# Side-chain changes in a minibinder against LADA_0F04346g1_1

The binder covered a broad, mostly helical surface of the Saccharomycetales protein LADA_0F04346g1_1, where aromatic and aliphatic patches lay among charged residues. Its four helices rested against this surface, and its second strand paired with a target loop.

Target sequence: MSEENGSEVFGKIKTHFPPAKIKKIMQTDEDIGKVSQATPVITGRSLEFFIAMLVNRSGHVAKDMGCRRISGDVMKKTIMSDEKFDFLRELVCGEHAKPEPEEEDEEE

Starting binder sequence: NEEDEFSAANILPVPGGYIVLLRFIIKVFALVLKEIARFHARMAKKIGNKEFTKKFLKWQDSPSDEIKKMRNFILGKLSPEDIDDILDLLAQ

Co-folded model of the target and the binder:
């Protein structure tokens, strides 16, 4: 909770994803601007656990569907069914699912 | 066809007896990383690094031993080249 403990724990957080490359990706978004040193490390670590949680839960969803294959539909259903993934619903699934090609066929 | 995609060279067997395509994992990593990276960068800028770190640490402590085992297993199957491929997909 203290700043000193937070900084020390932050400095011990490691990730398999090079933080410098993650920072570069973050900075390609013109809205973002400067990115602190801490954010790419936390993002990489968060991604690792997030994928693990997603795959683990997707296995349960696949079991309920009677299959052993974890497809994209299985993962999407998992994200929509578990509030731990709430912050990704807008990014990955969204309320309209963002199947733009299907909904935009009509324009052409 | 399906059997060709789910061959031993292309799958990641995960704990619990399930399988997922390695290519699919790489693509999901790339998609999710890009969106999480943007979201985290904006959140850290909005609420400050201290509060952002505190939220992450609270969230990170939620995972069970099963999730930690799954993380280690997945990352143990990804080579450094796979990780570079994920990052290269995002850069393009």
């Amino acid at each position: 909770m203290s700043e000193e403990n937070g900084s020390e724990v932050f400095g011990k957080i490691k990730t398999h994803f090079p933080p410098a490359k993650i920072k570069k990706i973050m900075q390609t978004d013109e809205d973002i601007g400067k990115v602190s040193q801490a954010t790419p490390v936390i993002t990489g670590r968060s991604l690792e656990f997030f994928i693990a949680m997603l795959v683990n839960r997707s296995g349960h969803v696949a079991k309920d569907m009677g299959c052993r294959r974890i497809s994209g539909d299985v993962m999407k259903k998992t994200i929509m069914s578990d509030e731990k993934f709430d912050f990704l619903r807008e990014l990955v699934c969204g309320e309209h699912a963002k199947p733009e090609p299907e909904e935009e066929d009509e324009e052409e | 066809n399906e059997e060709d995609e789910f061959s031993a060279a292309n799958i990641l067997p995960v704990p619990g007896g399930y399988i997922v395509l390695l290519r699919f994992i790489i693509k999901v990593f790339a998609l999710v990383l890009k969106e999480i990276a943007r979201f985290h960068a904006r959140m850290a800028k909005k609420i400050g690094n201290k509060e952002f770190t505190k939220k992450f640490l609270k969230w990170q402590d939620s995972p069970s031993d099963e999730i930690k085992k799954m993380r280690n297993f997945i990352l143990g199957k990804l080579s450094p080249e796979d990780i570079d491929d994920i990052l290269d997909l995002l850069a393009q």

All structures and binding effects described here were computed, and only experiments could confirm them. Each mutant was built from, and compared with, the best design so far, termed the incumbent.

## Asp4→Glu/Tyr18→Leu

Binder loop residue Asp4 had no stable target contact, whereas Tyr18, in strand 2, touched the target's Gly59, Ala62, Lys63, Arg68 and Ile70. Predicted affinity was essentially unchanged, and the starting design was retained. Neither new residue engaged the target consistently, and the contacts did not explain why losing the ring cost so little.

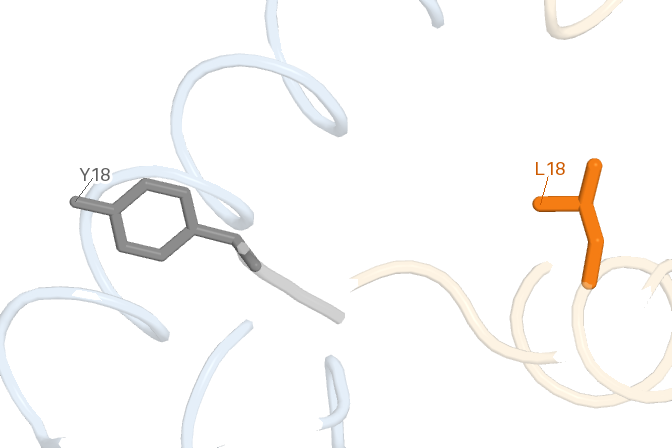
Tyr18→Leu, with the old binder overlaid on the new pose, the old side chain gray and the new orange; target residues, otherwise blue, are too distant to appear. Each close-up shows one of several predicted models, with close polar atoms joined by dashes; the description keeps to bonds found in a majority of the models.

## Glu2→Ala/Ile67→Ser

The binder's Glu2 lay in a loop without a regular partner, while Ile67, in helix 3, rested against target Met53 and Asn56. This mutant ranked lower and could not be placed reliably on the target. Serine may have offered too little nonpolar surface, although its effect was not isolated.

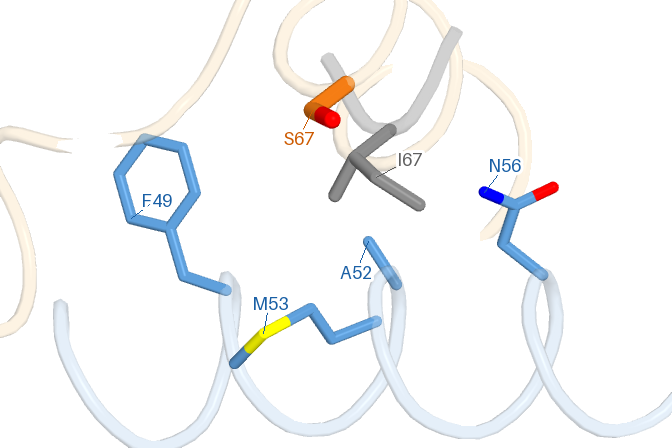
Ile67→Ser beside target Phe49, Ala52, Met53 and Asn56.

## Gln60→Leu/Met70→Arg

In binder helix 2, Gln60 hydrogen-bonded to target Arg45 and touched Phe49; in helix 3, Met70 covered target Ala52, Val55 and Asn56. The predicted effect was negative. The binding geometry became uncertain, but removing a hydrogen-bonding group and bringing charge to a largely nonpolar patch were both plausible costs.

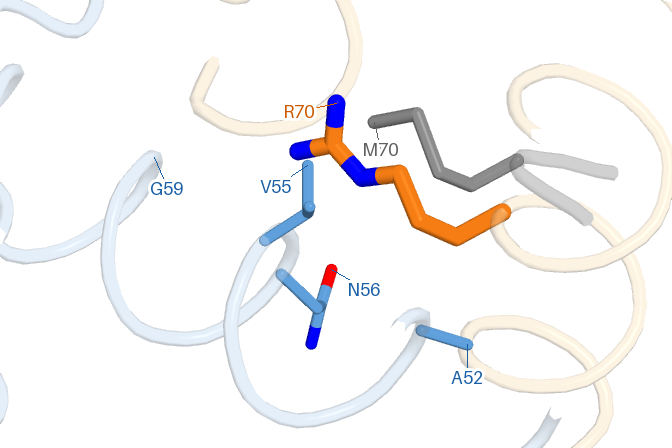
Met70→Arg near target Ala52, Val55, Asn56 and Gly59.

## Val32→Ala/Thr53→Val

Val32, in binder helix 1, contacted target Leu47, Phe50 and Leu88, and Thr53, in helix 2, met target Ile42. Predicted affinity rose, and this mutant became the incumbent. Ala32 lay against target Phe50 and Phe87, while Val53 reached target Phe10. The smaller alanine may have let its helix settle against the aromatic rings, but either change could have supplied the gain.

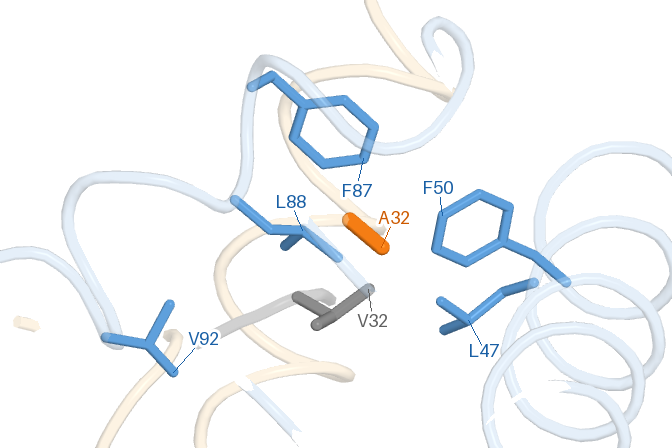
Val32→Ala among target Leu47, Phe50, Phe87, Leu88 and Val92.

## Leu75→Met/Leu90→Ala

The binder's Leu75, in helix 3, touched target His16 and Glu48, and its Leu90, in helix 4, touched target Ile25. The modelled interaction became much stronger, and both changes were carried forward. The methionine kept both partners and added target Phe17, whereas Ala90 only grazed target Ile25. A longer, flexible, sulfur-containing chain plausibly suited the aromatic ring, though neither change was tested alone.

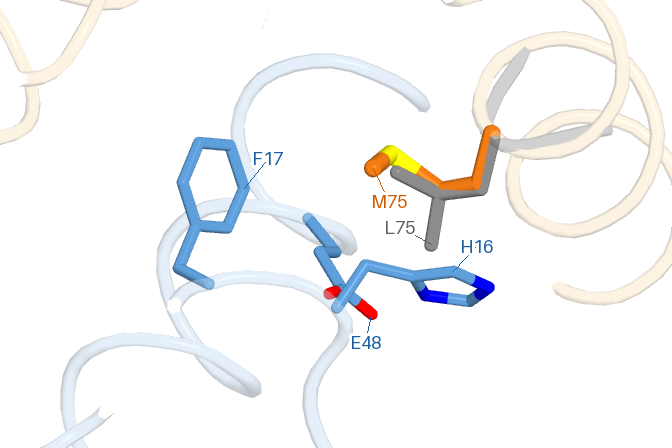
Leu75→Met with target His16, Phe17 and Glu48.

## His40→Ser/Phe56→Ile

His40, in binder helix 1, touched target Ile42 and hydrogen-bonded to Thr43. Phe56, in binder helix 2, spanned target Ile13, Ile42, Arg45 and Ser46. Predicted affinity fell. Ser40 preserved the hydrogen bond, but Ile56 reached only target Ile42, suggesting that the loss of the broad ring contributed.

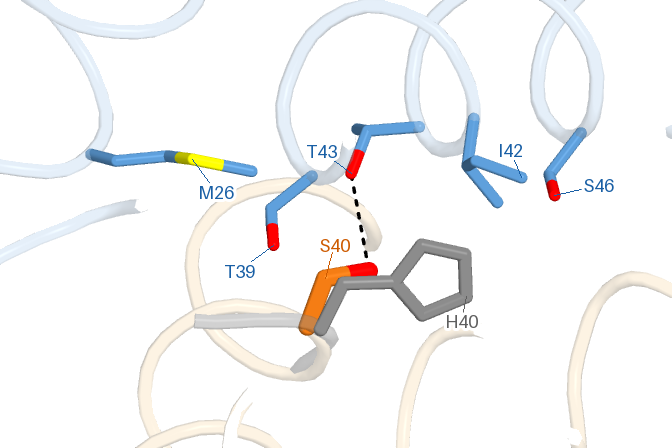
His40→Ser near target Met26, Thr39, Ile42, Thr43 and Ser46.

## Ala44→Thr/Leu87→Met

Ala44, in binder helix 1, scarcely reached target Thr39, while Leu87, in helix 4, sat against target Phe17, Pro18 and Lys21. The mutant ranked about level with the incumbent and was not adopted. Thr44 remained peripheral, and Met87 added target Ile22 at a patch that leucine perhaps already covered adequately.

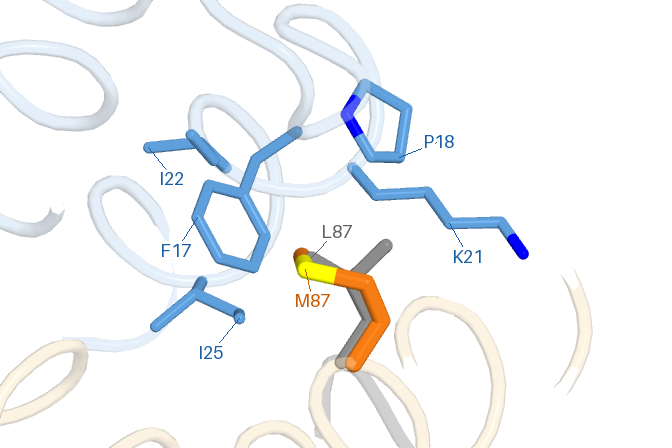
Leu87→Met beside target Phe17, Pro18, Lys21, Ile22 and Ile25.

## Val20→Ala/Glu66→Arg

In binder strand 2, Val20 leaned on target Ile70; in helix 3, Glu66 hydrogen-bonded to target Asn56. The modelled interaction weakened. Ala20 made no lasting contact, and Arg66 touched target Asn56 without the hydrogen bond. Either loss could have accounted for the decline.

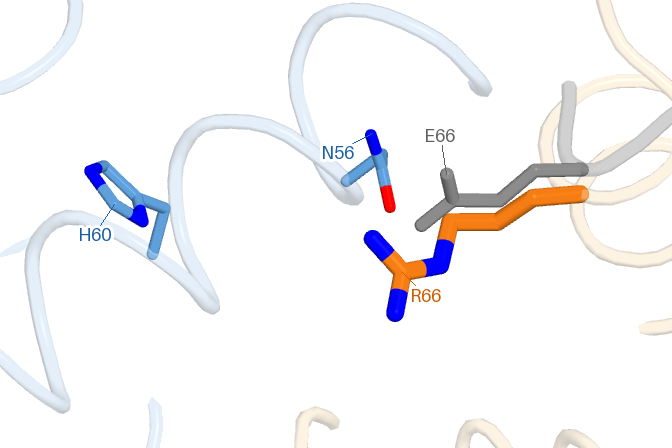
Glu66→Arg with target Asn56 and His60.

## Phe56→Arg/Lys68→Arg

Binder Phe56 lay across target Ile13, Ile42, Arg45 and Ser46, whereas Lys68, in binder helix 3, only brushed target Phe49. Predicted affinity fell sharply. The binder shifted, and neither arginine held a stable contact. A positive charge at position 56 probably fitted poorly beside the target's isoleucines and Arg45, although the other change may have contributed.

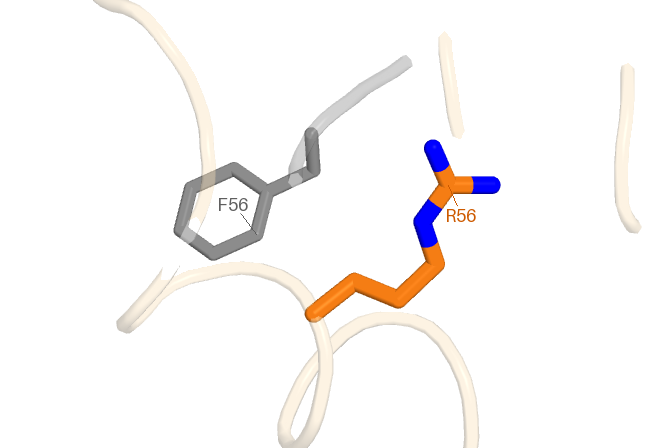
Phe56→Arg, with the old binder overlaid on the new pose and no target residue near enough to draw.

## Ile36→His/Ile67→Thr

Ile36, in binder helix 1, contacted target Leu47 and Phe50, and binder Ile67 contacted target Ala52, Met53 and Asn56. The predicted effect was roughly neutral, so the incumbent stood. His36 retained target Phe50, and Thr67 retained target Ala52 and Met53. Threonine's methyl group may have preserved packing that the earlier serine could not.

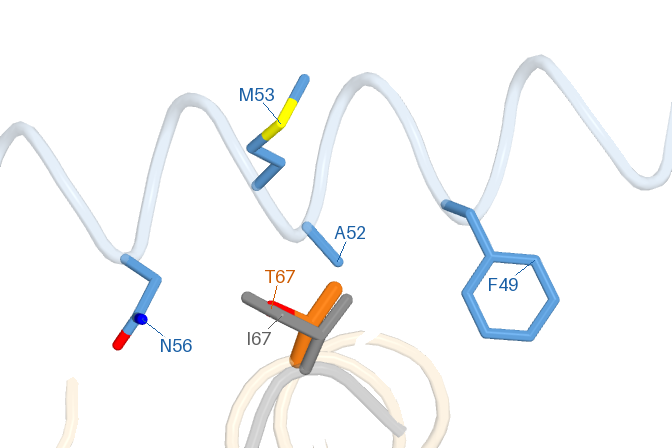
Ile67→Thr against target Phe49, Ala52, Met53 and Asn56.

## Ile19→Arg/Met75→Asn

Ile19, in binder strand 2, formed backbone hydrogen bonds with target Arg68 and Ile70 and touched Arg69. Binder Met75 met target His16, Phe17 and Glu48. The mutant ranked below the incumbent. Arg19 kept the backbone pairing but lost target Arg69, possibly through charge repulsion. Asn75 hydrogen-bonded to target His16 and Glu48 but lost Phe17, so the added polar bonds apparently did not repay the lost packing.

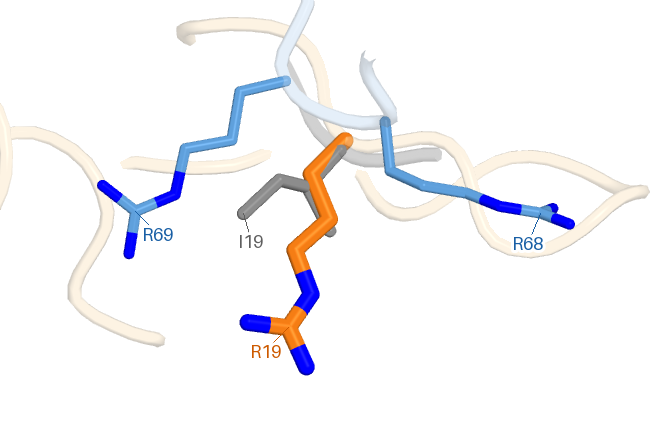
Ile19→Arg alongside target Arg68 and Arg69.

## Val53→Thr/Pro63→Gln

Binder Val53 touched target Phe10 and Ile42, and Pro63, in the loop between binder helices 2 and 3, touched target Phe49. The predicted effect was positive, giving a new incumbent with the original threonine restored. Thr53 met target Val9 and Ile42, while Gln63 stayed on target Phe49, now joined by binder Ile67. Replacing proline may have relaxed the loop. Since opposite exchanges at position 53 had each accompanied a gain, no preference there was established.

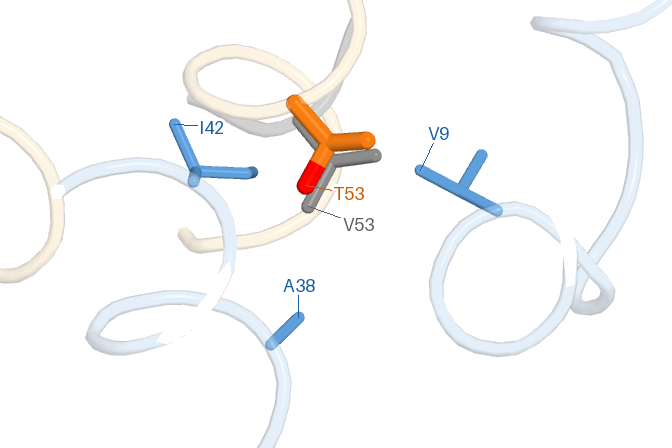
Val53→Thr near target Val9, Ala38 and Ile42, with the old binder overlaid on the new pose.

## Gly16→Asn/Lys68→Met

Gly16, in a binder loop, had no persistent partner, and binder Lys68 rested on target Phe49. These changes lowered predicted affinity. Asn16 just reached target Arg68, Met68 kept target Phe49, and binder Arg71 lost its packing against target Arg45. Such small differences offered no clear explanation.

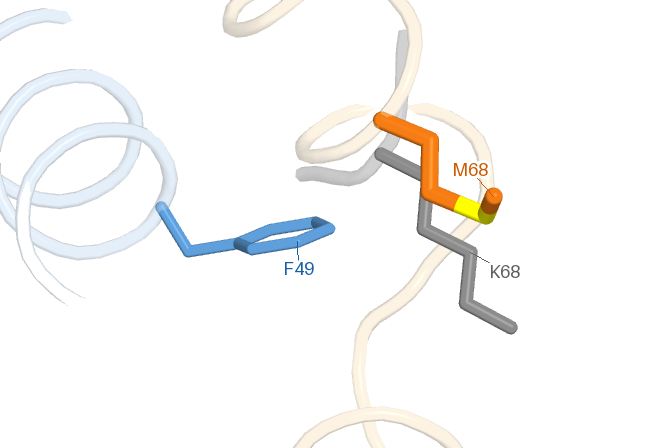
Lys68→Met next to target Phe49.

## Leu33→Tyr/Arg71→Met

Leu33, in binder helix 1, nestled among target Ile22, Ile25 and Leu47. Arg71, in binder helix 3, formed a salt bridge with target Glu48 and touched Phe49 and the like-charged Arg45. The modelled interaction became far weaker. Tyr33 lost target Ile22, and Met71 maintained packing but could not form the salt bridge. Both crowding by tyrosine and the missing charge may have mattered.

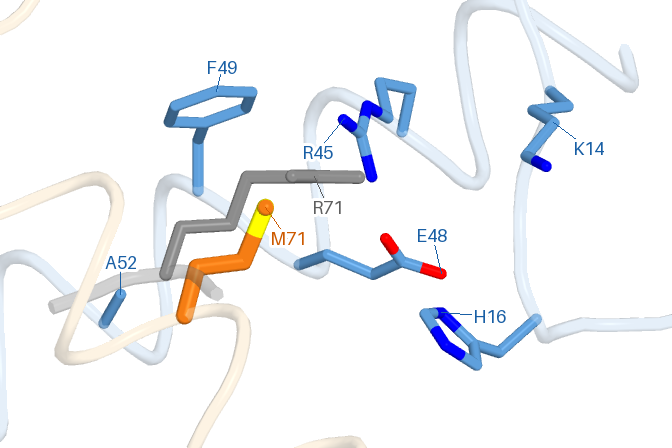
Arg71→Met among target Lys14, His16, Arg45, Glu48, Phe49 and Ala52.

## Leu21→Asn

Leu21, in binder strand 2, made no consistent contact with the target. The mutant ranked higher and replaced the incumbent. Asn21 formed a backbone-to-backbone hydrogen bond with target Ile70, and binder Val20 and Phe24 gained target Met75 and Lys76, respectively. The gain belonged to this single change, but because the new bond involved only the main chain, asparagine probably acted indirectly, by favoring a conformation that extended the pairing.

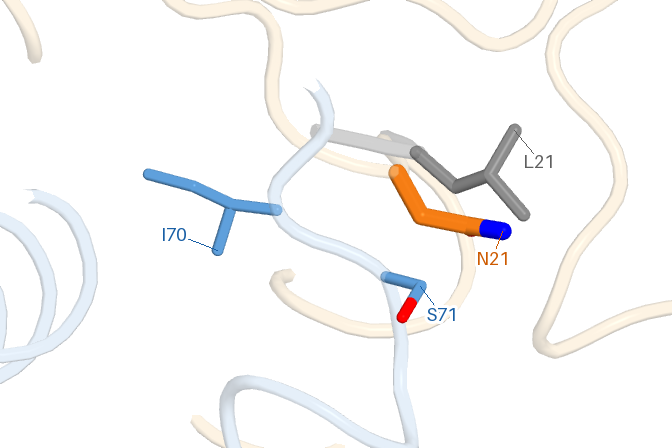
Leu21→Asn beside target Ile70 and Ser71.

## Ala41→Met/Arg71→Leu

Ala41, in binder helix 1, touched target Met26 and Ile32, while binder Arg71 paired with target Glu48 and lay against Phe49. Predicted affinity declined. Met41 extended to target Val35 and Thr39, and Leu71 still made packing contacts, but the salt bridge to target Glu48 vanished, as did one between binder Arg42 and target Asp29. Both uncharged replacements at position 71 thus pointed to a useful charge pair, although neither was tested alone.

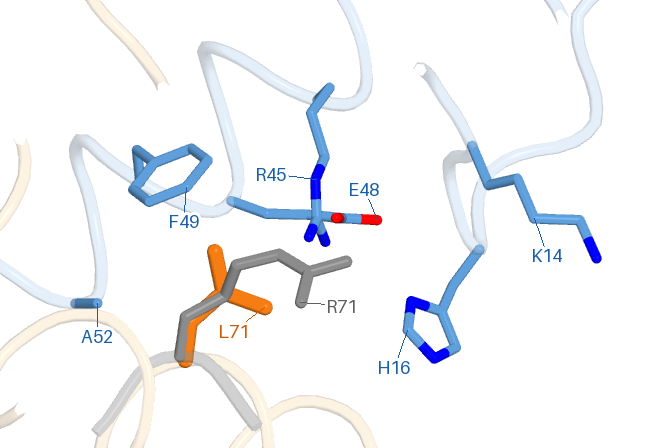
Arg71→Leu among target Lys14, His16, Arg45, Glu48, Phe49 and Ala52.

## The resulting design and the target's preferences

The best design was the Leu21→Asn mutant, which also carried Val32→Ala/Pro63→Gln/Leu75→Met/Leu90→Ala. It ranked far higher than the start, and its interface was predicted with confidence.

Final binder sequence: NEEDEFSAANILPVPGGYIVNLRFIIKVFALALKEIARFHARMAKKIGNKEFTKKFLKWQDSQSDEIKKMRNFIMGKLSPEDIDDILDLAAQ

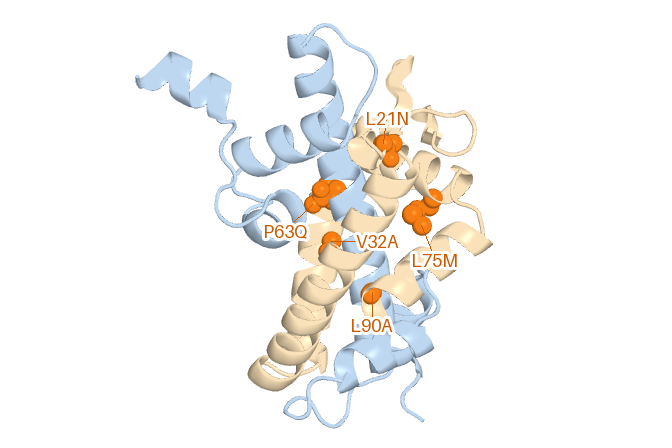
The final complex, with the target pale blue, the binder pale orange and side chains differing from the start as orange spheres.

The predictions favored nonpolar side chains matched in shape to each patch. On the binder, these were an aromatic ring at 56 across target Ile13 and Ile42, methionine at 75 reaching target Phe17, leucine at 33 beside target Ile22, and a small residue at 32 against target Phe87, supported by nonpolar packing from binder positions 20, 67 and 70. Among polar features, they favored arginine at 71 opposite target Glu48, glutamine at 63 beside target Phe49, and backbone pairing with target Arg68 and Ile70, extended by asparagine at 21. Only that asparagine was tested alone, so the other preferences remained inferences from paired changes.

By the same evidence, the features to avoid were positive charge at binder positions 19, 56 and 70, a bulky ring at 33, short side chains that gave up packing at 20, 56, 67 or 75, and loss of the salt bridge at 71.